Design of a minibinder against a DUF433 domain-containing protein

A lone tryptophan stands out in the target, a DUF433 domain-containing protein from Cyanobacteriota. It lies in the last helix, on a nonpolar patch fringed by lysines and arginines.

Target sequence: MTLASNEQTAIIRTERGLTIAGTRITLYDVMDYVTAQYPPKFIQGLFDLTEEQINTALAYIEAHRADVEAEYQQVLKEAEELRQYYEEQNRERVARIAAQPPKPGSEAAWEKLRVAKAKRESKV

Starting binder, 78 residues: PRARILEDGELLVELDDDDLSSAEDQIDFGFRYAIESLSENPRLIVTVIVEDDDGNEEIFTFRAVDGEIVVRVRRRLN

Co-folded model of the target and the binder:
């Protein structure tokens, strides 16, 4: 007999849609990272979820994938203008930065980064 | 403003306004690092967290998907 249940977390429907009980995190928030192929442990840390919460959310998504995907696409459609604006800004920033040399004045930041990476590798 | 850059969830470096004076410059720096890192190691996950002077955070996550860099943004209000 265990003193704690592994199924204390539910997926509930709120006015924002399918939601992890006890949080404000929707399954559509999680889907943003599932579709971008982020590992479950990363998603857990990003949203500050318990292991039970992320496992329950991912299990629900897998078990109801078609329905969750359809609702996710509707959420994207309802926020399409704003989402497309930010996606376009991010895409343009990636392209601009990839096409340009580093800005003058970033040398201190790059040195900090080089030192940090060298320090990390020496610990291997 | 302050920036934190993480690789696979592990803190790599923190930057402040002595390093890069504006949040926009800190974001641009983070994007450049992510682009360069993912071109060398496409399996990496890069996270850039930029905190403004009011304590609000923008959290950028970068991953290579099918040879393209995918950026997700999440905001956390103070």

The binder's helix and second strand meet this tryptophan, W110, and its surroundings, while later strands reach a second target patch around Y33, Y38 and F42. Every structure here, and every verdict on whether binding rises, falls or holds, is computed rather than measured. Each trial mutates the incumbent, the best design so far, and is compared with it.

Trial 1 makes L20K, and predicted binding is reduced. The leucine, in a binder loop, rests against target S106 and A109, whereas the lysine finds no lasting partner. A charged side chain probably suits this small contact poorly, especially on so basic a surface. The starting design remains the incumbent.

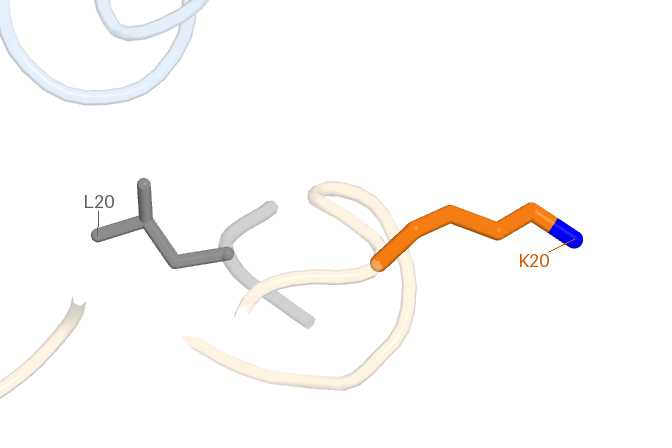
L20K with the old binder laid onto the new pose, old side chain gray and new orange; target residues, blue in other close-ups, are too distant to appear. Here and below, any dashes link polar atoms that lie close in one sampled model; the text counts only contacts that most of the models share.

Trial 2 combines L12D, Y33D and E36M, leaving predicted binding unchanged. On strand 2, D12 gives up leucine's contacts with target L113, A116, K117 and R120. In the helix, D33 still meets target W110 and L113 and exchanges a hydrogen bond to K117 for a salt bridge, while position 36 only grazes W110 either way. Gains may offset losses, and nothing is kept.

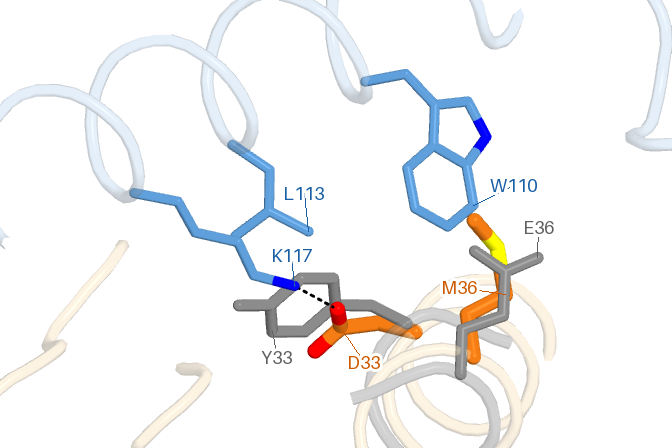
Y33D and E36M with target W110, L113 and K117.

Trial 3, I45V with T47M, underperforms in silico. Loop residue I45 touches target Y38, P39 and F42; the valine touches Y38 and L46. On strand 3, M47 also reaches target L46, where threonine only brushed F42. Binder T61 loses its packing against Y38 and F42, suggesting that the pair unsettles the fit over the aromatic patch. Both are dropped.

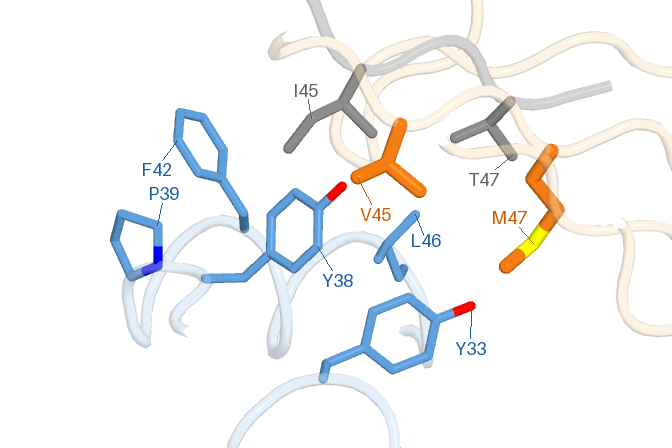
I45V and T47M with target Y33, Y38, P39, F42 and L46.

Trial 4 pairs V13E with Y33E and is predicted to be harmless. Strand residue 13 keeps its contact with target K112 and adds L113. Binder E33, like the earlier aspartate, lies against target W110 and L113 and forms a salt bridge with K117, which may compensate for the missing ring. The incumbent stands.

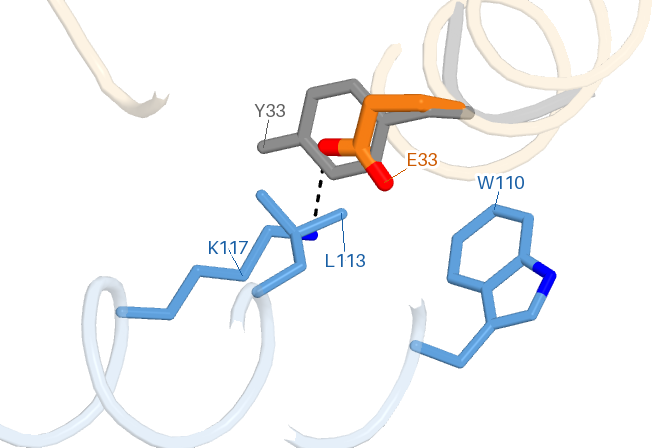
Y33E beside target W110, L113 and K117.

Trial 5, T47A, is favored by the calculation. Threonine on strand 3 hardly reaches target F42, but alanine settles against it. Binder T61 also gains target L46, and binder R74 forms a salt bridge with target D29. Removing a branched, polar side chain plausibly lets the sheet sit closer to the nonpolar patch. T47A is carried forward.

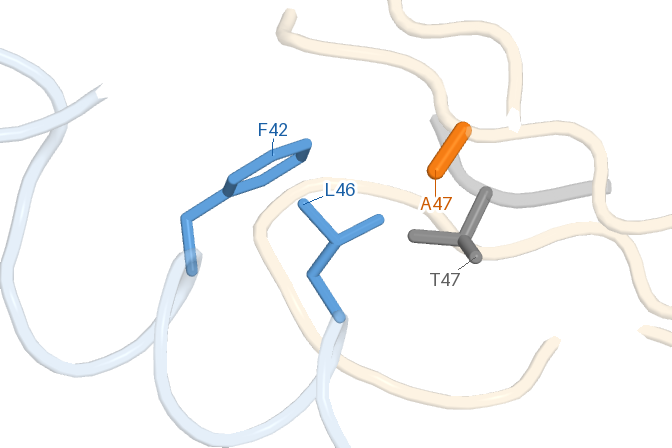
T47A with target F42 and L46.

In trial 6, the variant with G9L and T61K is predicted to bind more weakly. T61, on strand 4, nestles among target Y33, Y38, F42 and L46 and hydrogen-bonds to Y38; lysine holds none of these contacts. Loop position 9 loses its faint touch on target K41, F42 and G45. A long, charged side chain in the aromatic patch is the likelier problem, though losing glycine's flexibility could contribute. Neither is retained.

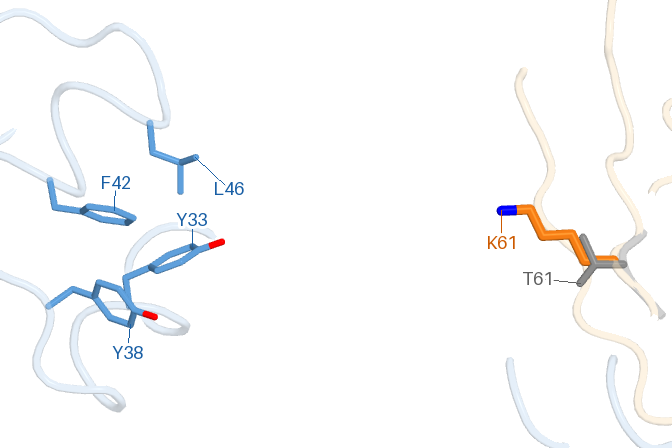
T61K with target Y33, Y38, F42 and L46.

Trial 7 introduces L6F, A23I and A64L, which together are disfavored by the calculation. On strand 1, leucine lies against target G45, which the phenylalanine only skims. Helix position 23 and strand position 64 have no persistent target contact before or after. Poorer packing at position 6 or crowding within the binder could be responsible, and the set is discarded.

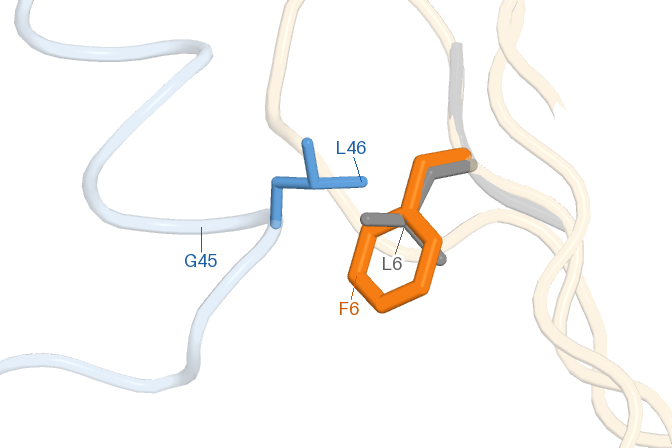
L6F near target G45 and L46.

Trial 8 makes D28E and F29M in the helix, with no change in predicted binding. E28 keeps the salt bridge to target R96 and the contact with I97, but not the bridges to R93 and K103. M29 still covers target W110 and L113, trading A109 for S106. Preserving an acid and a large nonpolar group seems sufficient, but the incumbent stays.

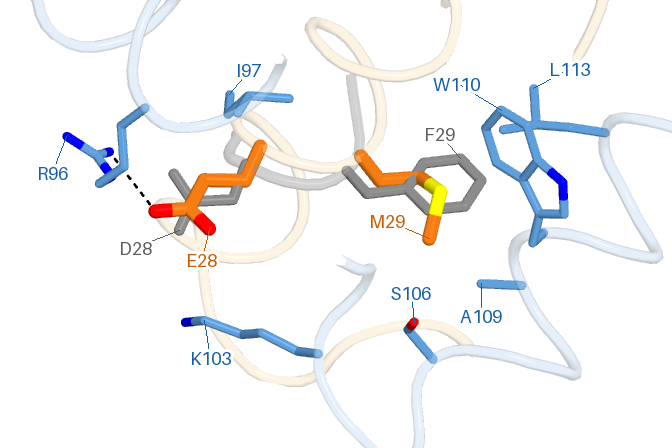
D28E and F29M with target R96, I97, K103, S106, A109, W110 and L113.

Trial 9, E40R, is predicted to be harmless. Neither side chain at this helix position engages the target steadily, which probably explains why reversing the charge matters so little. It is not adopted.

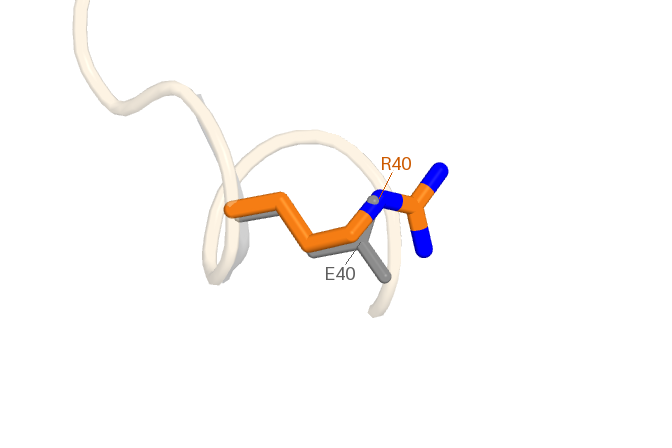
E40R, with no target residue near enough to be drawn.

With L15W, D19W and E36V in trial 10, predicted binding is greatly reduced. In the incumbent, strand residue L15 and loop residue D19 touch target A109, D19 pairs with target K112, and helix residue E36 grazes W110. The variant cannot be placed reliably, so its contacts are unknown. Two bulky rings and a lost salt bridge may be too much for this edge. All three are rejected.

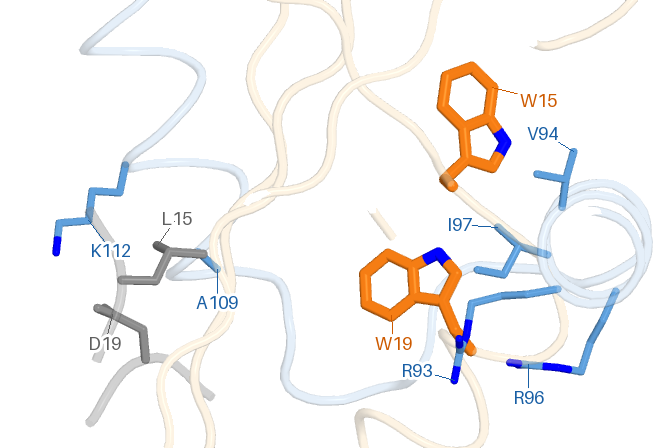
L15W and D19W, with the variant laid onto the earlier design's pose, and target R93, V94, R96, I97, A109 and K112.

Trial 11, R32M with T61M, underperforms by a wide margin in silico. In the helix, M32 retains contact with target I97, P102 and W110 but cannot make arginine's hydrogen bonds to the backbone of I97, Q100 and P101. M61 touches target Y33 and Y38, losing F42, L46 and the hydrogen bond. Both patches are disturbed at once, so the cost cannot be apportioned. The incumbent is retained.

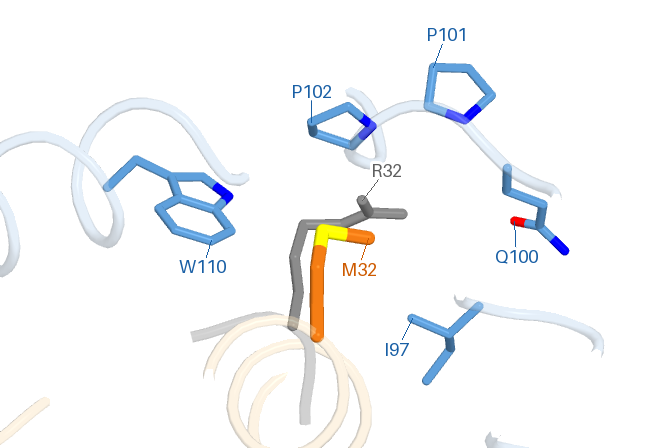
R32M with target I97, Q100, P101, P102 and W110.

Trial 12 brings E14K and R74N, and predicted binding holds level. Strand position 14 bonds to target K112 through its backbone, which lysine can do as well. On strand 5, N74 replaces arginine's contacts with target D29, Y33 and F47, salt bridge included, with a hydrogen bond to target D32. That bridge appears dispensable, but neither mutation is kept.

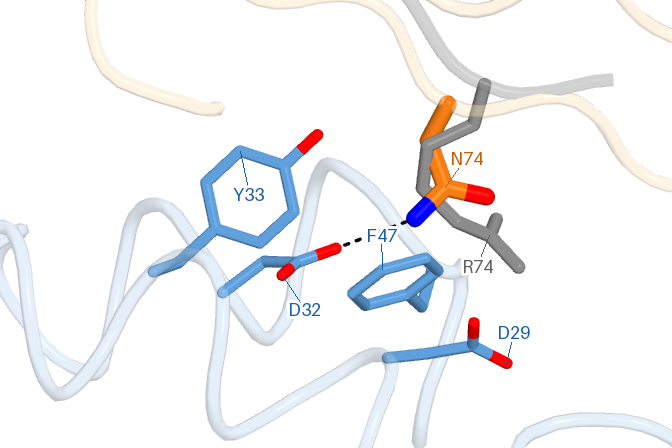
R74N with target D29, D32, Y33 and F47.

The trial 13 combination, R63G, L77S and N78Q, is predicted to be harmful. R63 on strand 4 lies along target Y38 and hydrogen-bonds to the backbone of A36 and Q37; glycine scarcely reaches Y38. In the binder's tail, S77 loses a backbone hydrogen bond to target R24, and position 78 stays marginal. Either loss could matter, and glycine may also loosen the strand. These are set aside.

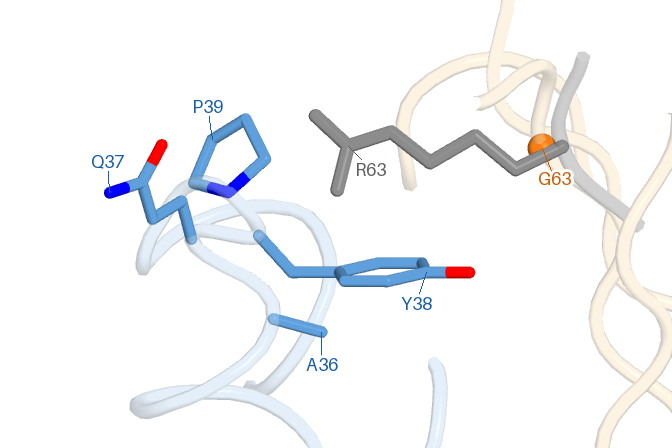
R63G with target A36, Q37, Y38 and P39.

Trial 14, L12I with Y33D, matches the incumbent in silico. I12 keeps target K117 and R120 while letting go of A116. Binder D33 again touches target W110 and L113 and pairs with K117, further suggesting that an acid can stand in for tyrosine beside this lysine. Neither is carried forward.

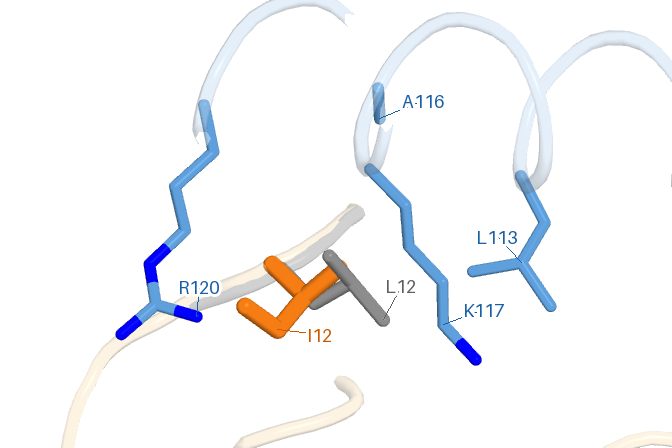
L12I with target L113, A116, K117 and R120.

Trial 15 places I27L and R32L in the helix, and predicted binding is unchanged. Position 27 still leans on target R93. L32, like M32 before it, meets target I97, P102 and W110 without the backbone hydrogen bonds. Those bonds therefore look optional, which casts suspicion on T61M in trial 11 without isolating it. The incumbent holds.

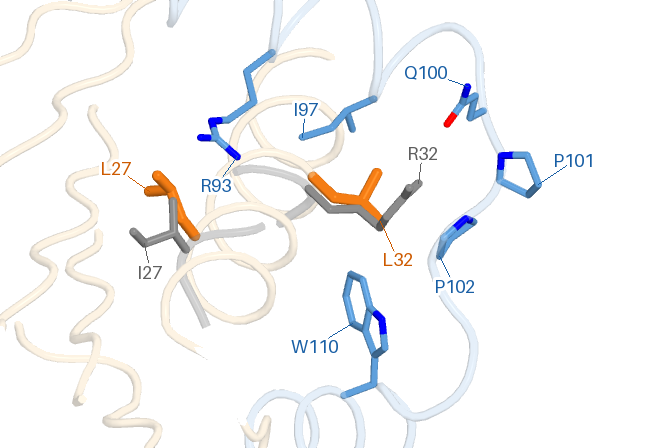
I27L and R32L with target R93, I97, Q100, P101, P102 and W110.

Trial 16 makes I45L and V46L, and predicted binding is improved. Binder L45 covers target Y38, P39 and F42 just as isoleucine did, and position 46 on strand 3 still only brushes F42. Binder R76 gains target I25, while T61 loses its hydrogen bond to Y38. These contacts do not clearly explain the gain. Both mutations join T47A in the incumbent.

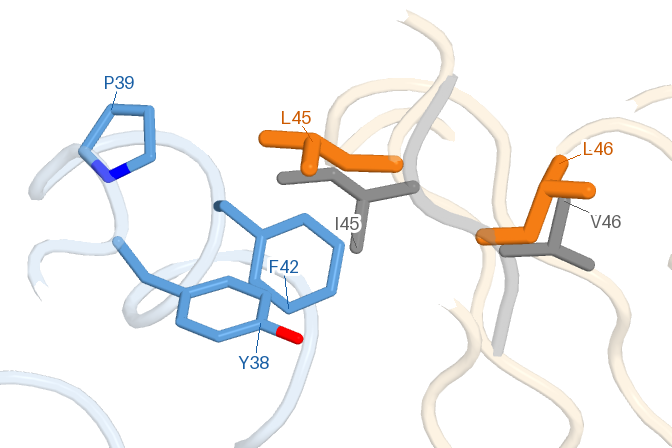
I45L and V46L with target Y38, P39 and F42.

In trial 17, the design with A23I, R72M and L77P is predicted to bind more tightly. On strand 5, M72 exchanges arginine's hydrogen bond to the backbone of target D32 for packing against target Y33 and A36. P77 preserves the backbone bond to target R24, I23 makes no lasting contact, and binder T61 regains its bond to Y38. Wider nonpolar coverage or a stiffer tail might help, though neither is tested alone. All three enter the incumbent.

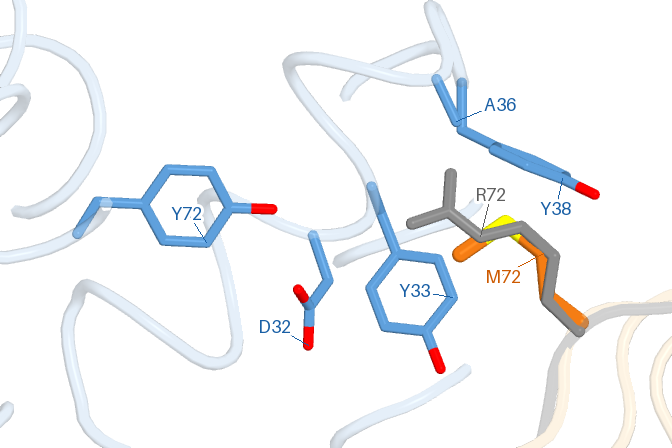
R72M with target D32, Y33, A36, Y38 and Y72.

Trial 18, comprising L11Y, F31P and P77L, is strongly disfavored by the calculation. In the incumbent, F31 lies across target R93, V94 and I97, while binder L11 and P77 make backbone bonds to target R120 and R24, respectively. No dependable pose emerges for the variant. Proline within the helix is the leading suspect, since it removes both the ring and a backbone hydrogen-bond donor, but the other mutations may share the cost. None is kept.

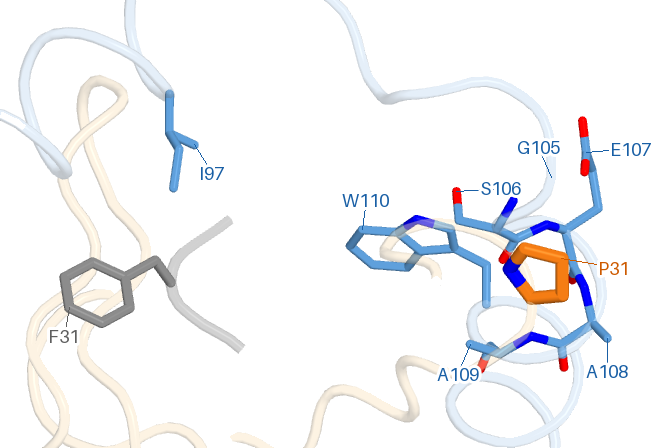
F31P, with the variant laid onto the earlier design's pose, and target I97 and G105 through W110.

Trial 19 pairs R63H with V71F and leaves predicted binding about the same. H63 stays against target Y38 and hydrogen-bonds to it instead of to the A36 backbone. On strand 5, F71 keeps target N90 and adds V94, but binder I35 loses V94 and I97. Contact seems to be redistributed more than gained, and the incumbent remains.

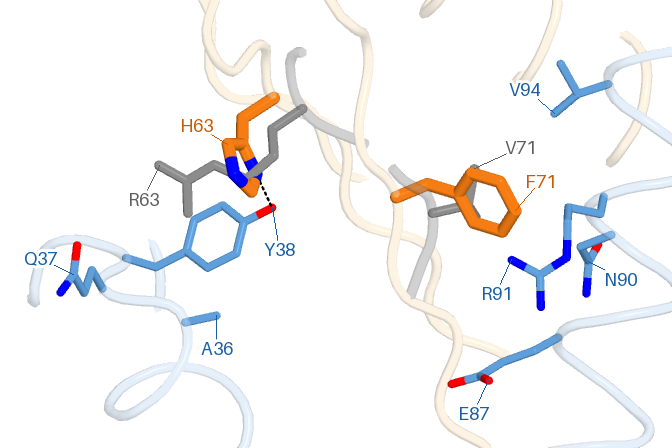
R63H and V71F with target A36, Q37, Y38, E87, N90, R91 and V94.

The best design overall comes from trial 17. It carries A23I, I45L, V46L, T47A, R72M and L77P, and is predicted to bind far more tightly than the start.

Final sequence: PRARILEDGELLVELDDDDLSSIEDQIDFGFRYAIESLSENPRLLLAVIVEDDDGNEEIFTFRAVDGEIVVMVRRRPN

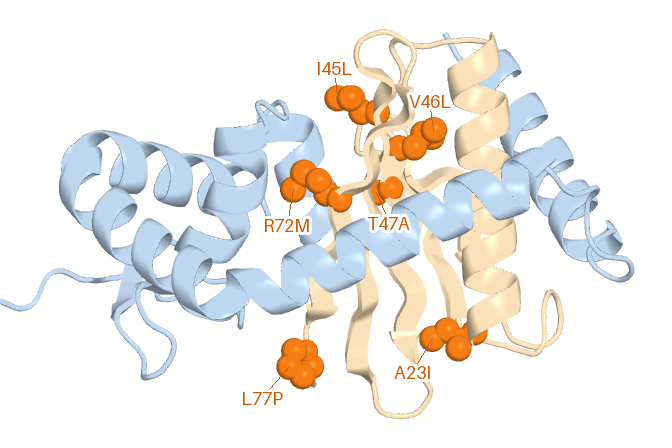
The whole final complex, target pale blue and binder pale orange, with side chains that differ from the start as orange spheres.

The predictions favor a binder that covers both patches. From target R93 through W110 to R120, the nonpolar contact comes mainly from binder L12, L15, L20, F29, F31 and I35, while the acids E7, D19, D25 and D28 pair with the basic fringe and strand 2 supplies backbone hydrogen bonds. This side allows some latitude: in the combinations tried, binder position 12 accepts isoleucine or even aspartate, 29 accepts methionine, 32 accepts leucine, and 28 and 33 accept either acid.

At the aromatic patch of target Y33, Y38 and F42, the predictions favor a close, mostly nonpolar fit. That means a small alanine at binder position 47, the only gain isolated by a single mutation, along with a compact threonine at 61 and a side chain at 63 that can both pack and hydrogen-bond. Leucines at 45 and 46 are favored as a pair, and methionine at 72 in company with I23 and P77.

The predictions argue against lysine at binder position 20. With less certainty, because the mutations come in groups, they also discourage long side chains at 47 and 61, phenylalanine at 6, glycine at 63, tryptophans at 15 and 19, and proline in place of the helix's F31.